# Mutating a minibinder against a DUF2442 domain-containing protein

The target was a bacterial DUF2442 domain-containing protein: MGNELKKYFANPRKIKEVKPLENYILLITFDNGEKRKYSMKNELKGVFNILKDEEKFCSVFINEVGNVAWNIDDNIDSSVHWGNQIDLCKDMLYMESVPVSL

The starting design was a 78-residue minibinder: HLSLEERVDRAVERVFEKYPNESPKEIYERAHRAVVNLYEAAVLEGEISEREFIQLLRNLNSTLRRFFRVRFPRLFPQ

Predicted starting complex, target first:
Amino acid sequence: MGNELKKYFANPRKIKEVKPLENYILLITFDNGEKRKYSMKNELKGVFNILKDEEKFCSVFINEVGNVAWNIDDNIDSSVHWGNQIDLCKDMLYMESVPVSL
Amino acid sequence: HLSLEERVDRAVERVFEKYPNESPKEIYERAHRAVVNLYEAAVLEGEISEREFIQLLRNLNSTLRRFFRVRFPRLFPQ
């Protein structure tokens, strides 16, 4: 476990692609081709409560710091209103996601 | 003997001081990396547990926004 952390920190993965799946699952492809699934099912509270709306959940994207993100109000420019965007840290997502089996 | 929280505060302030002319986005990217590096060192050295590390990462945006609200208040209008 400690050795895996050291290996990851020597070459942290970048998210190449994120796809919303059914049941609030994110399918995440990393820059080394690795695919992982992350369930938001237990995360739909607090600032993430808006993602209970499946249309909003499906609007997921990769933001400018490489995190998985959503805009709260699509009519507000998040680049100048930073409170309008919520995100999930890419390193947390790698560590908490489950590899897609072969 | 600075706490991890104090070291984070100083690291973010140092980024603000070193890069005063970069865009807020560029400064955020630098601060994000600096704080993640501090959390990484803390977990690798045993100062915090792996669970604490993950929780700190979950809160990273909120932590950084606290500093950015002070430094760039126009990005957080009322």
């Amino acid at each position: 476990m400690g050795n895996e952390l050291k290996k990851y920190f020597a070459n942290p993965r970048k998210i190449k692609e994120v796809k919303p799946l059914e049941n609030y699952i994110l399918l995440i492809t990393f820059d080394n081709g690795e695919k992982r699934k992350y369930s938001m099912k237990n995360e739909l509270k607090g600032v993430f409560n808006i993602l209970k709306d499946e249309e909003k959940f499906c609007s997921v994207f990769i933001n400018e710091v490489g995190n998985v993100a959503w805009n709260i109000d699509d009519n507000i420019d998040s680049s100048v209103h930073w409170g309008n965007q919520i995100d999930l840290c890419k390193d947390m997502l790698y560590m908490e996601s489950v590899p897609v089996s072969l | 003997h600075l706490s991890l929280e104090e070291r984070v505060d100083r690291a973010v302030e140092r980024v603000f001081e070193k890069y005063p002319n970069e865009s807020p986005k560029e400064i955020y990217e630098r601060a994000h990396r600096a704080v993640v590096n501090l959390y990484e060192a803390a977990v690798l050295e045993g100062e915090i547990s792996e669970r604490e590390f993950i929780q700190l990462l979950r809160n990273l945006n909120s932590t950084l926004r606290r500093f950015f609200r002070v430094r760039f208040p126009r990005l957080f209008p009322q």

All structures and changes in binding described here came from computation, not from measurement.

## The binder's helix 3 and C-terminal loop

The first mutant combined p.Leu57Trp and p.Arg65Val, both in helix 3, and the modelled interaction became much weaker. Binder Leu57 had rested against target Cys89, Asp91 and Met92, while binder Arg65 had hydrogen-bonded to the backbone of target Trp82 and Gln85. The mutant could not be placed reliably on the target. Tryptophan may have been too bulky, and valine cannot make side-chain hydrogen bonds, but either mutation could have been responsible.

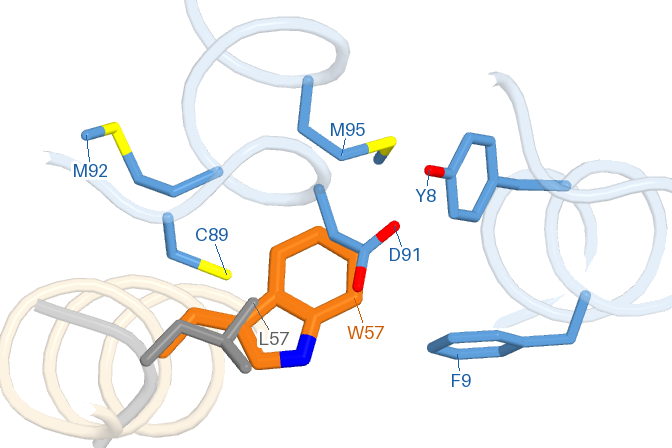
The p.Leu57Trp site, with the old side chain in gray, the new one in orange, and target Tyr8, Phe9, Cys89, Asp91, Met92 and Met95 in blue. Each close-up shows one of several predicted models, with close polar atoms joined by dashes; the discussion ignores those that don't recur across predictions.

In the C-terminal loop, p.Arg74Phe had an essentially neutral predicted effect. Arginine and phenylalanine both only grazed target Val80, which probably explains why exchanging a charge for an aromatic ring mattered so little. The starting design remained the running best.

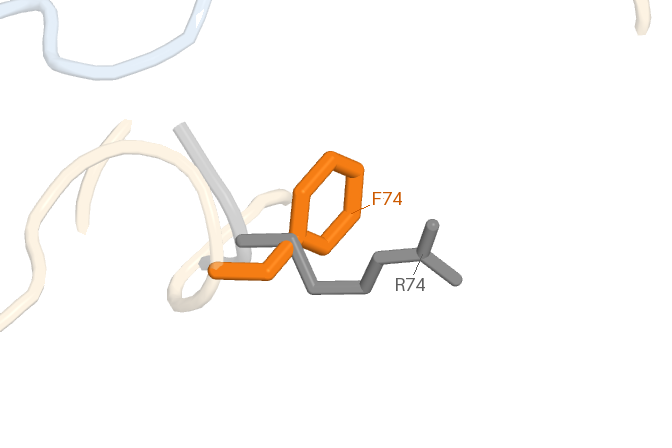
The p.Arg74Phe site, with no target residue near enough to draw.

Pairing p.Ile54Ala in helix 3 with p.Phe76Leu in the loop had a strongly negative predicted effect. Binder Ile54 had lain against target Met95 and Glu96, and binder Phe76 against target Trp82. No dependable bound arrangement emerged for the mutant. Trimming nonpolar side chains at two separate patches plausibly removed too much packing, although their individual costs were unknown.

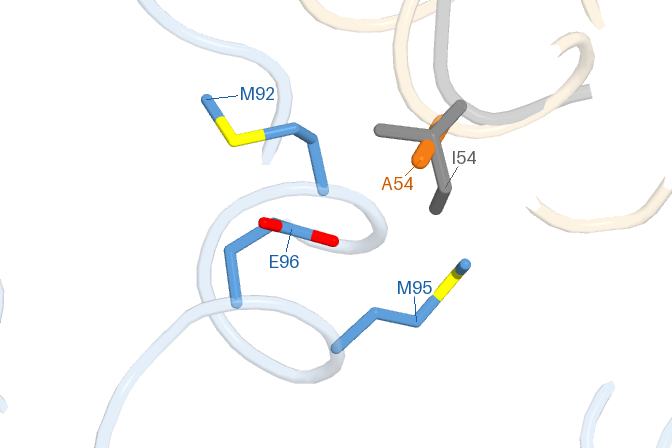
Binder p.Ile54Ala beside target Met92, Met95 and Glu96.

With p.Arg65Tyr in helix 3 and p.Leu75Lys in the loop, the modelled interaction got weaker. Binder Tyr65 leaned on target Trp82 but lacked arginine's hydrogen bonds to the target backbone. Binder Lys75 kept leucine's packing and main-chain bond with Trp82, gave up packing on target Val80, and added hydrogen bonds to the backbone of target Ser79, Val80 and Gly83. Further hydrogen bonds appeared elsewhere, so new polar contacts alone were a poor guide to the outcome.

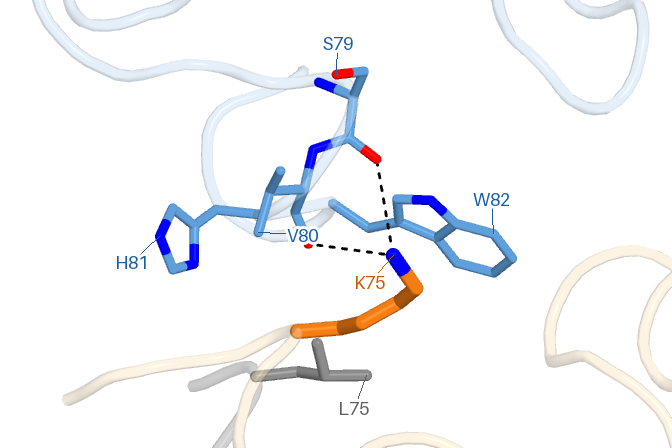
Binder p.Leu75Lys with target Ser79, Val80, His81 and Trp82.

## Around the binder's helix 2 and the target's N-terminus

The next mutant carried p.Glu40Asp in helix 2 and p.Pro77Val in the loop, and its predicted effect was negative. Binder Asp40 still touched target Phe9, while Val77 replaced proline's packing on target His81 with a backbone hydrogen bond. Binder Val43 and Leu44 both lost contact with Phe9, although binder Val36 gained it. Poorer coverage of that ring may have contributed, but neither mutation was tested alone.

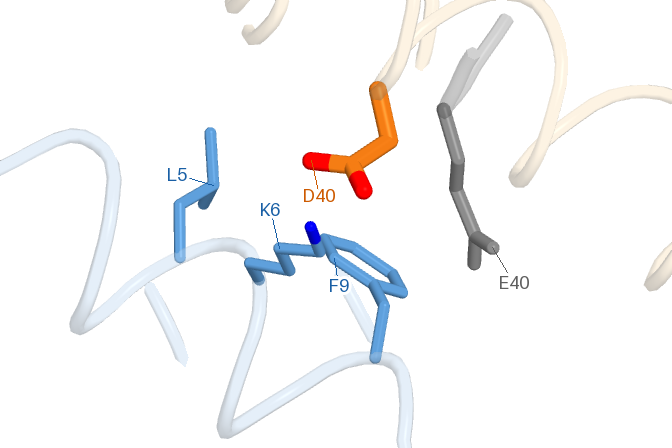
Binder p.Glu40Asp near target Leu5, Lys6 and Phe9.

Introducing p.His32Thr in helix 2 together with p.Arg58Thr in helix 3 weakened the modelled interaction. Binder His32 had brushed target Asn67 and Lys90, whereas Thr32 made no lasting contact. Binder Arg58 had formed a hydrogen bond to target Tyr38 and salt bridges to target Glu43 and Glu96, and had packed against target Met92. The much shorter Thr58 only skimmed Met92. Those losses were conspicuous, but a double mutant could not establish them as the cause.

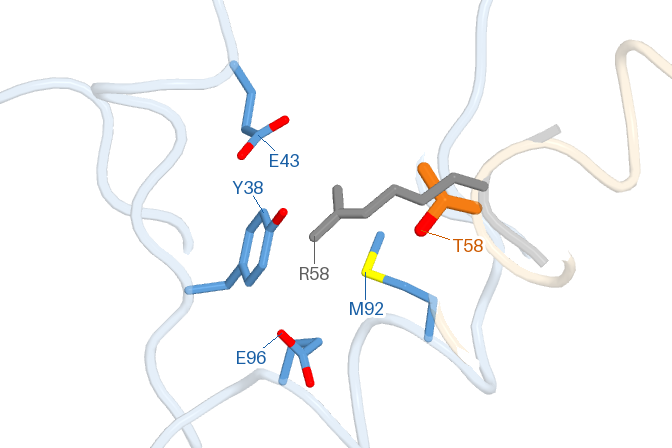
Binder p.Arg58Thr with target Tyr38, Glu43, Met92 and Glu96.

For p.Leu44Asp in helix 2 and p.Glu50Phe in helix 3, the predicted effect was positive, and this mutant became the running best. Binder Leu44 had packed against target Lys6 and Phe9, while Asp44 only brushed target Gly2 and Lys6. Binder Glu50 had met target Met1 and Leu5, while Phe50 met target Leu5 and Met95. Binder Glu40 and Phe53 also reached Leu5, and binder Val36 replaced Val43 on Phe9. The benefit may have come from this repacking around the target's N-terminal helix.

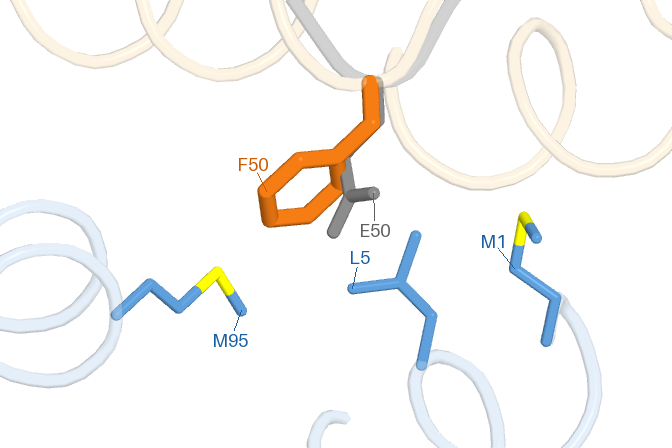
Binder p.Glu50Phe beside target Met1, Leu5 and Met95.

On that background, p.Glu40Leu made the modelled interaction much stronger and was carried forward. Binder Leu40 touched target Leu5 and Phe9 just as glutamate had, but it presumably suited those nonpolar partners better, since partly burying a carboxylate costs favorable interactions with water. Hydrogen bonds also appeared from binder His32 to target Asp91, from binder Asn61 to the backbone of target Asp87, and between the backbones of binder Leu75 and target Gly83. Some packing on target Leu5 and Met95 was lost.

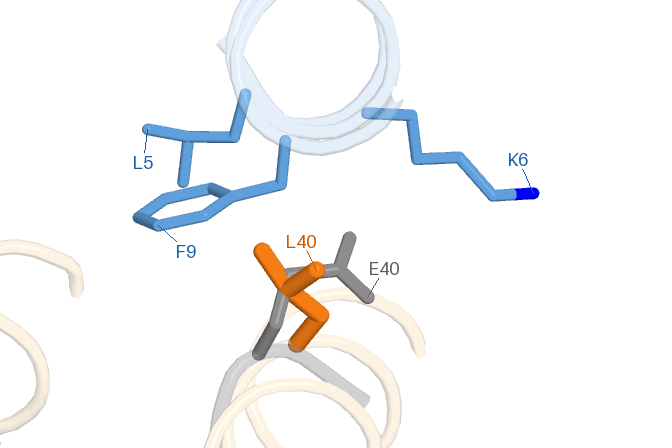
Binder p.Glu40Leu with target Leu5, Lys6 and Phe9.

Combining p.Leu40Ile with p.Phe68Tyr in helix 3 had a negative predicted effect. Binder Ile40 retained target Leu5 and Phe9 and added Lys6, while Tyr68 stayed on target Trp82 as phenylalanine had. These local contacts did not explain the decline. Farther away, binder Arg58 lost its salt bridge to target Glu96, and binder Asn61 its bond to the backbone of target Asp87, suggesting a shift in fit.

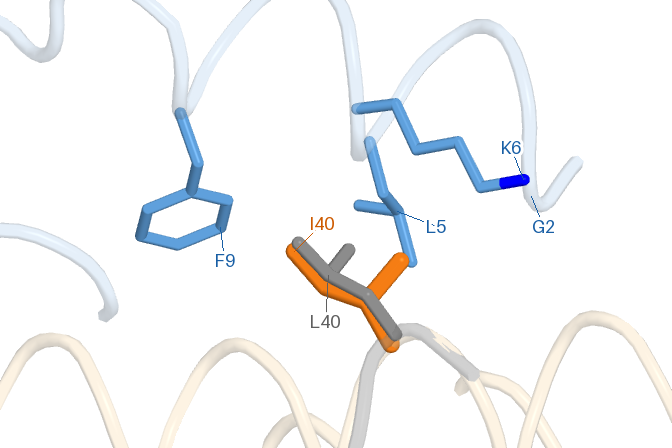
Binder p.Leu40Ile near target Gly2, Leu5, Lys6 and Phe9.

The helix 1 mutation p.Lys18Arg left the modelled interaction about the same and was not kept. The exchange preserved the positive charge, and neither side chain engaged the target consistently.

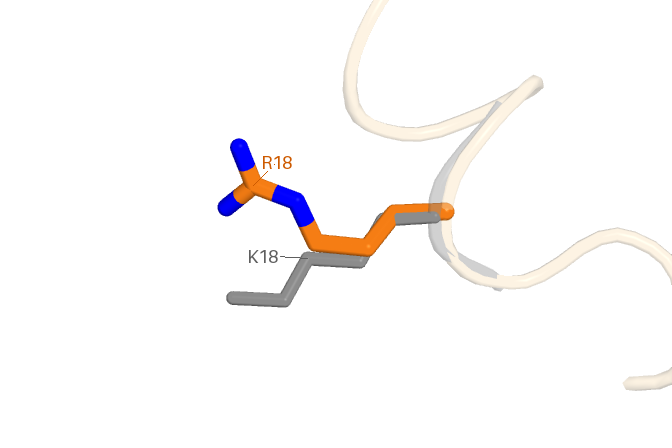
The p.Lys18Arg site, where no target residue lay close enough to be shown.

Restoring the original residue with p.Phe50Glu had a roughly neutral predicted effect. In the running best, binder Phe50 lay against target Met1 and Leu5. Glu50 kept the Leu5 contact and hydrogen-bonded to the backbone of target Gly2, perhaps offsetting the lost packing. The aromatic ring thus seemed dispensable, though the running best still carried it.

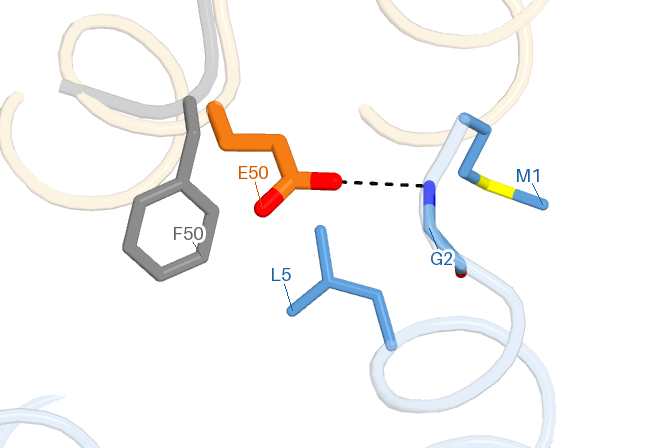
Binder p.Phe50Glu with target Met1, Gly2 and Leu5.

## The binder's helix 3 against the target's C-terminal strand and helix

When p.Phe50Glu was joined by p.Asn61Pro, the modelled interaction got stronger, and both entered the running best. Binder Glu50 again contacted target Gly2 and Leu5. Binder Asn61 had packed against and hydrogen-bonded to target Asp87, whereas Pro61 sat against target Cys89. Because p.Phe50Glu alone had been neutral, the gain pointed to proline. Proline often disrupts helices, but here a compact nonpolar residue may have fitted better than a polar amide.

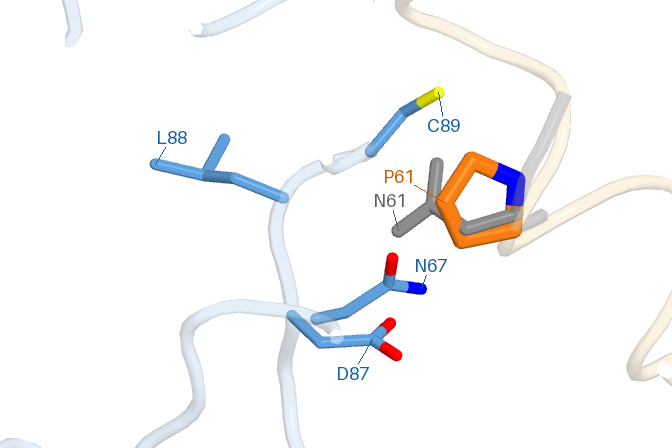
Binder p.Asn61Pro beside target Asn67, Asp87, Leu88 and Cys89.

The mutant with p.Asp44Gly and p.Pro61Ala showed little change in predicted binding and was not adopted. Binder Asp44 had by now settled against target Met1, while glycine made no stable contact. Binder Ala61 touched target Asp87 instead of Cys89. The result was consistent with position 61 accepting small nonpolar residues and position 44 contributing little, though opposing effects could have cancelled.

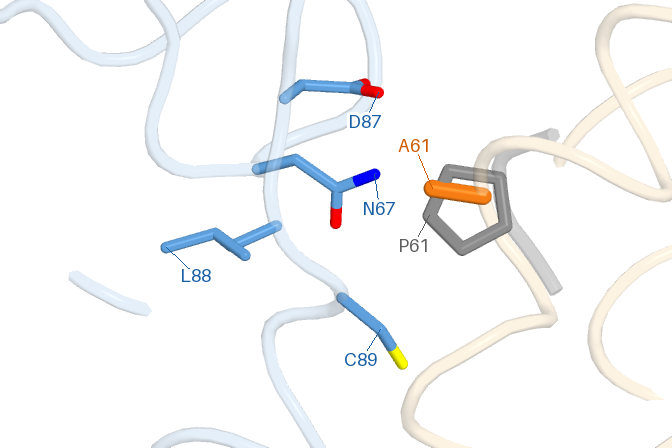
Binder p.Pro61Ala with target Asn67, Asp87, Leu88 and Cys89.

Together, p.Asp9Glu in helix 1 and p.Ile54Met in helix 3 had no clear predicted effect, so the running best stood. Binder position 9 had no persistent target contact with either residue. Binder Met54 kept isoleucine's contacts with target Met95 and Glu96 and also reached Met92. Another sizeable hydrophobic side chain could apparently do the same job.

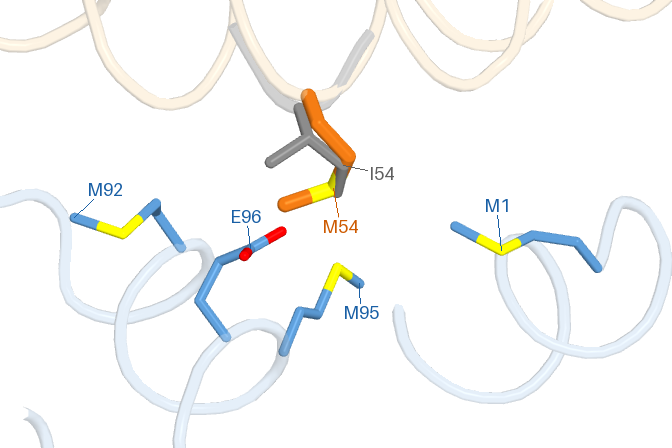
Binder p.Ile54Met near target Met1, Met92, Met95 and Glu96.

With p.Arg58Lys and p.Arg65Lys, the modelled interaction held about steady, and neither was retained. Binder Lys58 kept the salt bridge to target Glu43 and the packing on Met92, but lost target Tyr38 and Glu96. Binder Arg65 formed a salt bridge to target Asp87 in the running best. Lys65 preserved it, as its positive charge allowed, and added a hydrogen bond to the backbone of target Gln85.

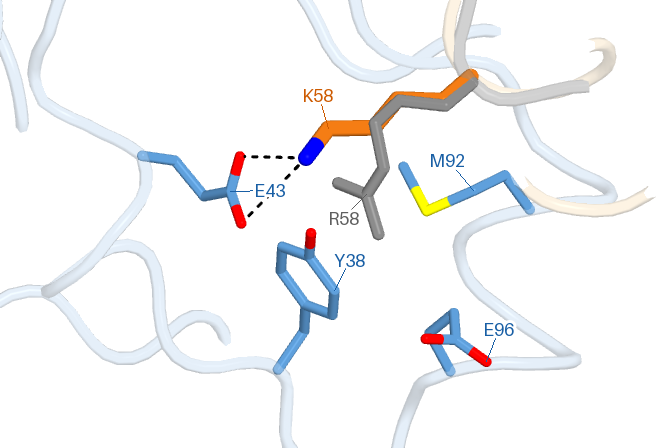
Binder p.Arg58Lys beside target Tyr38, Glu43, Met92 and Glu96.

The related pair p.Arg58Ala and p.Arg65Lys was also about neutral in predicted effect, leaving the running best unchanged. Binder Lys65 again bonded to target Gln85 and Asp87, while Ala58 kept only the packing on target Met92. Arginine's polar network at position 58 therefore looked dispensable in this background, perhaps because water competes well for exposed charges. This also cautioned against blaming the earlier threonine mutant on lost salt bridges alone.

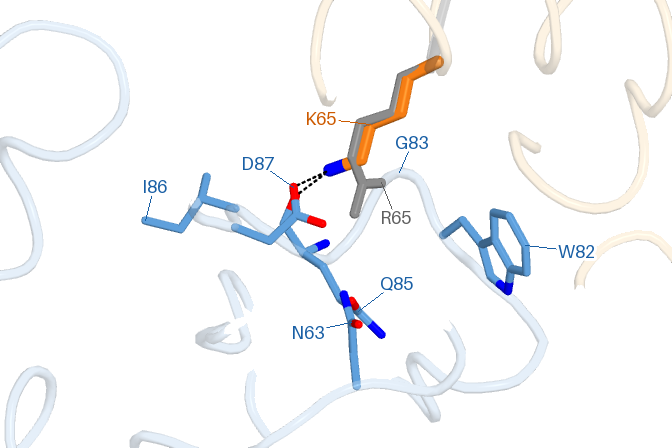
Binder p.Arg65Lys with target Asn63, Trp82, Gly83, Gln85, Ile86 and Asp87.

Pairing p.Leu40Ile with p.Pro61Phe made the modelled interaction weaker. Binder Ile40 touched target Met1 and Phe9, as leucine did in the running best. Binder Phe61 lay against target Trp82 and Asp87 instead of Cys89. Among other shifts, binder Lys25, Phe53 and Arg58 lost their respective contacts with target Glu64, Leu5 and Glu96. The large ring may have displaced helix 3, or the β-branched isoleucine may have fitted less well.

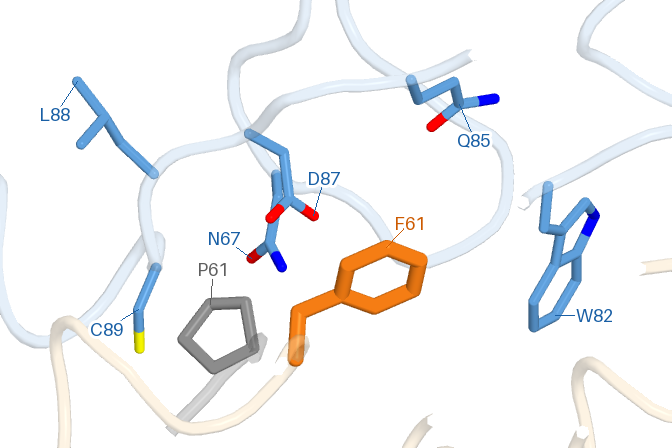
Binder p.Pro61Phe near target Asn67, Trp82, Gln85, Asp87, Leu88 and Cys89.

## The whole interface

The best design overall carried p.Glu40Leu, p.Leu44Asp and p.Asn61Pro, with position 50 back at glutamate. Its interface was predicted with confidence, and its modelled interaction was much stronger than the starting design's.

Its sequence was: HLSLEERVDRAVERVFEKYPNESPKEIYERAHRAVVNLYLAAVDEGEISEREFIQLLRNLPSTLRRFFRVRFPRLFPQ

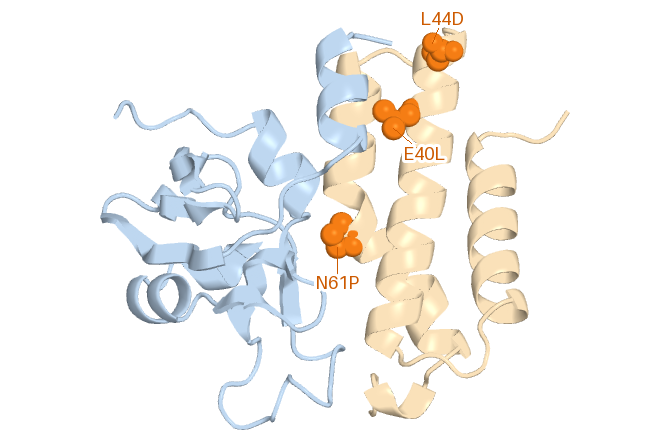
The final complex, with the target in pale blue, the binder in pale orange, and side chains that differ from the start as orange spheres.

The predictions most clearly favored leucine at binder position 40, covering target Phe9 alongside binder Val36 and Phe53. Along helix 3, they favored a sizeable hydrophobic residue at 54 (isoleucine or methionine) against target Met95, leucine at 57 against target Met92, and a small nonpolar residue at 61 (proline or alanine). Arginine or lysine at 65 suited target Asp87. The best model also kept binder His32 bonded to target Asp91, and surrounded target Trp82 with binder Pro24, Phe68, Leu75 and Phe76. Binder positions 9, 18, 44, 50 and 74 tolerated substitution, and 58 accepted lysine or alanine.

The predictions disfavored mutants with large aromatics at binder positions 57 or 61, trimmed side chains at 54 and 76, an uncharged residue at 65, threonines at 32 and 58, or aspartate or isoleucine at 40. All of these came from double mutants, so each was less certain as an individual rule than the preference for leucine over glutamate at position 40.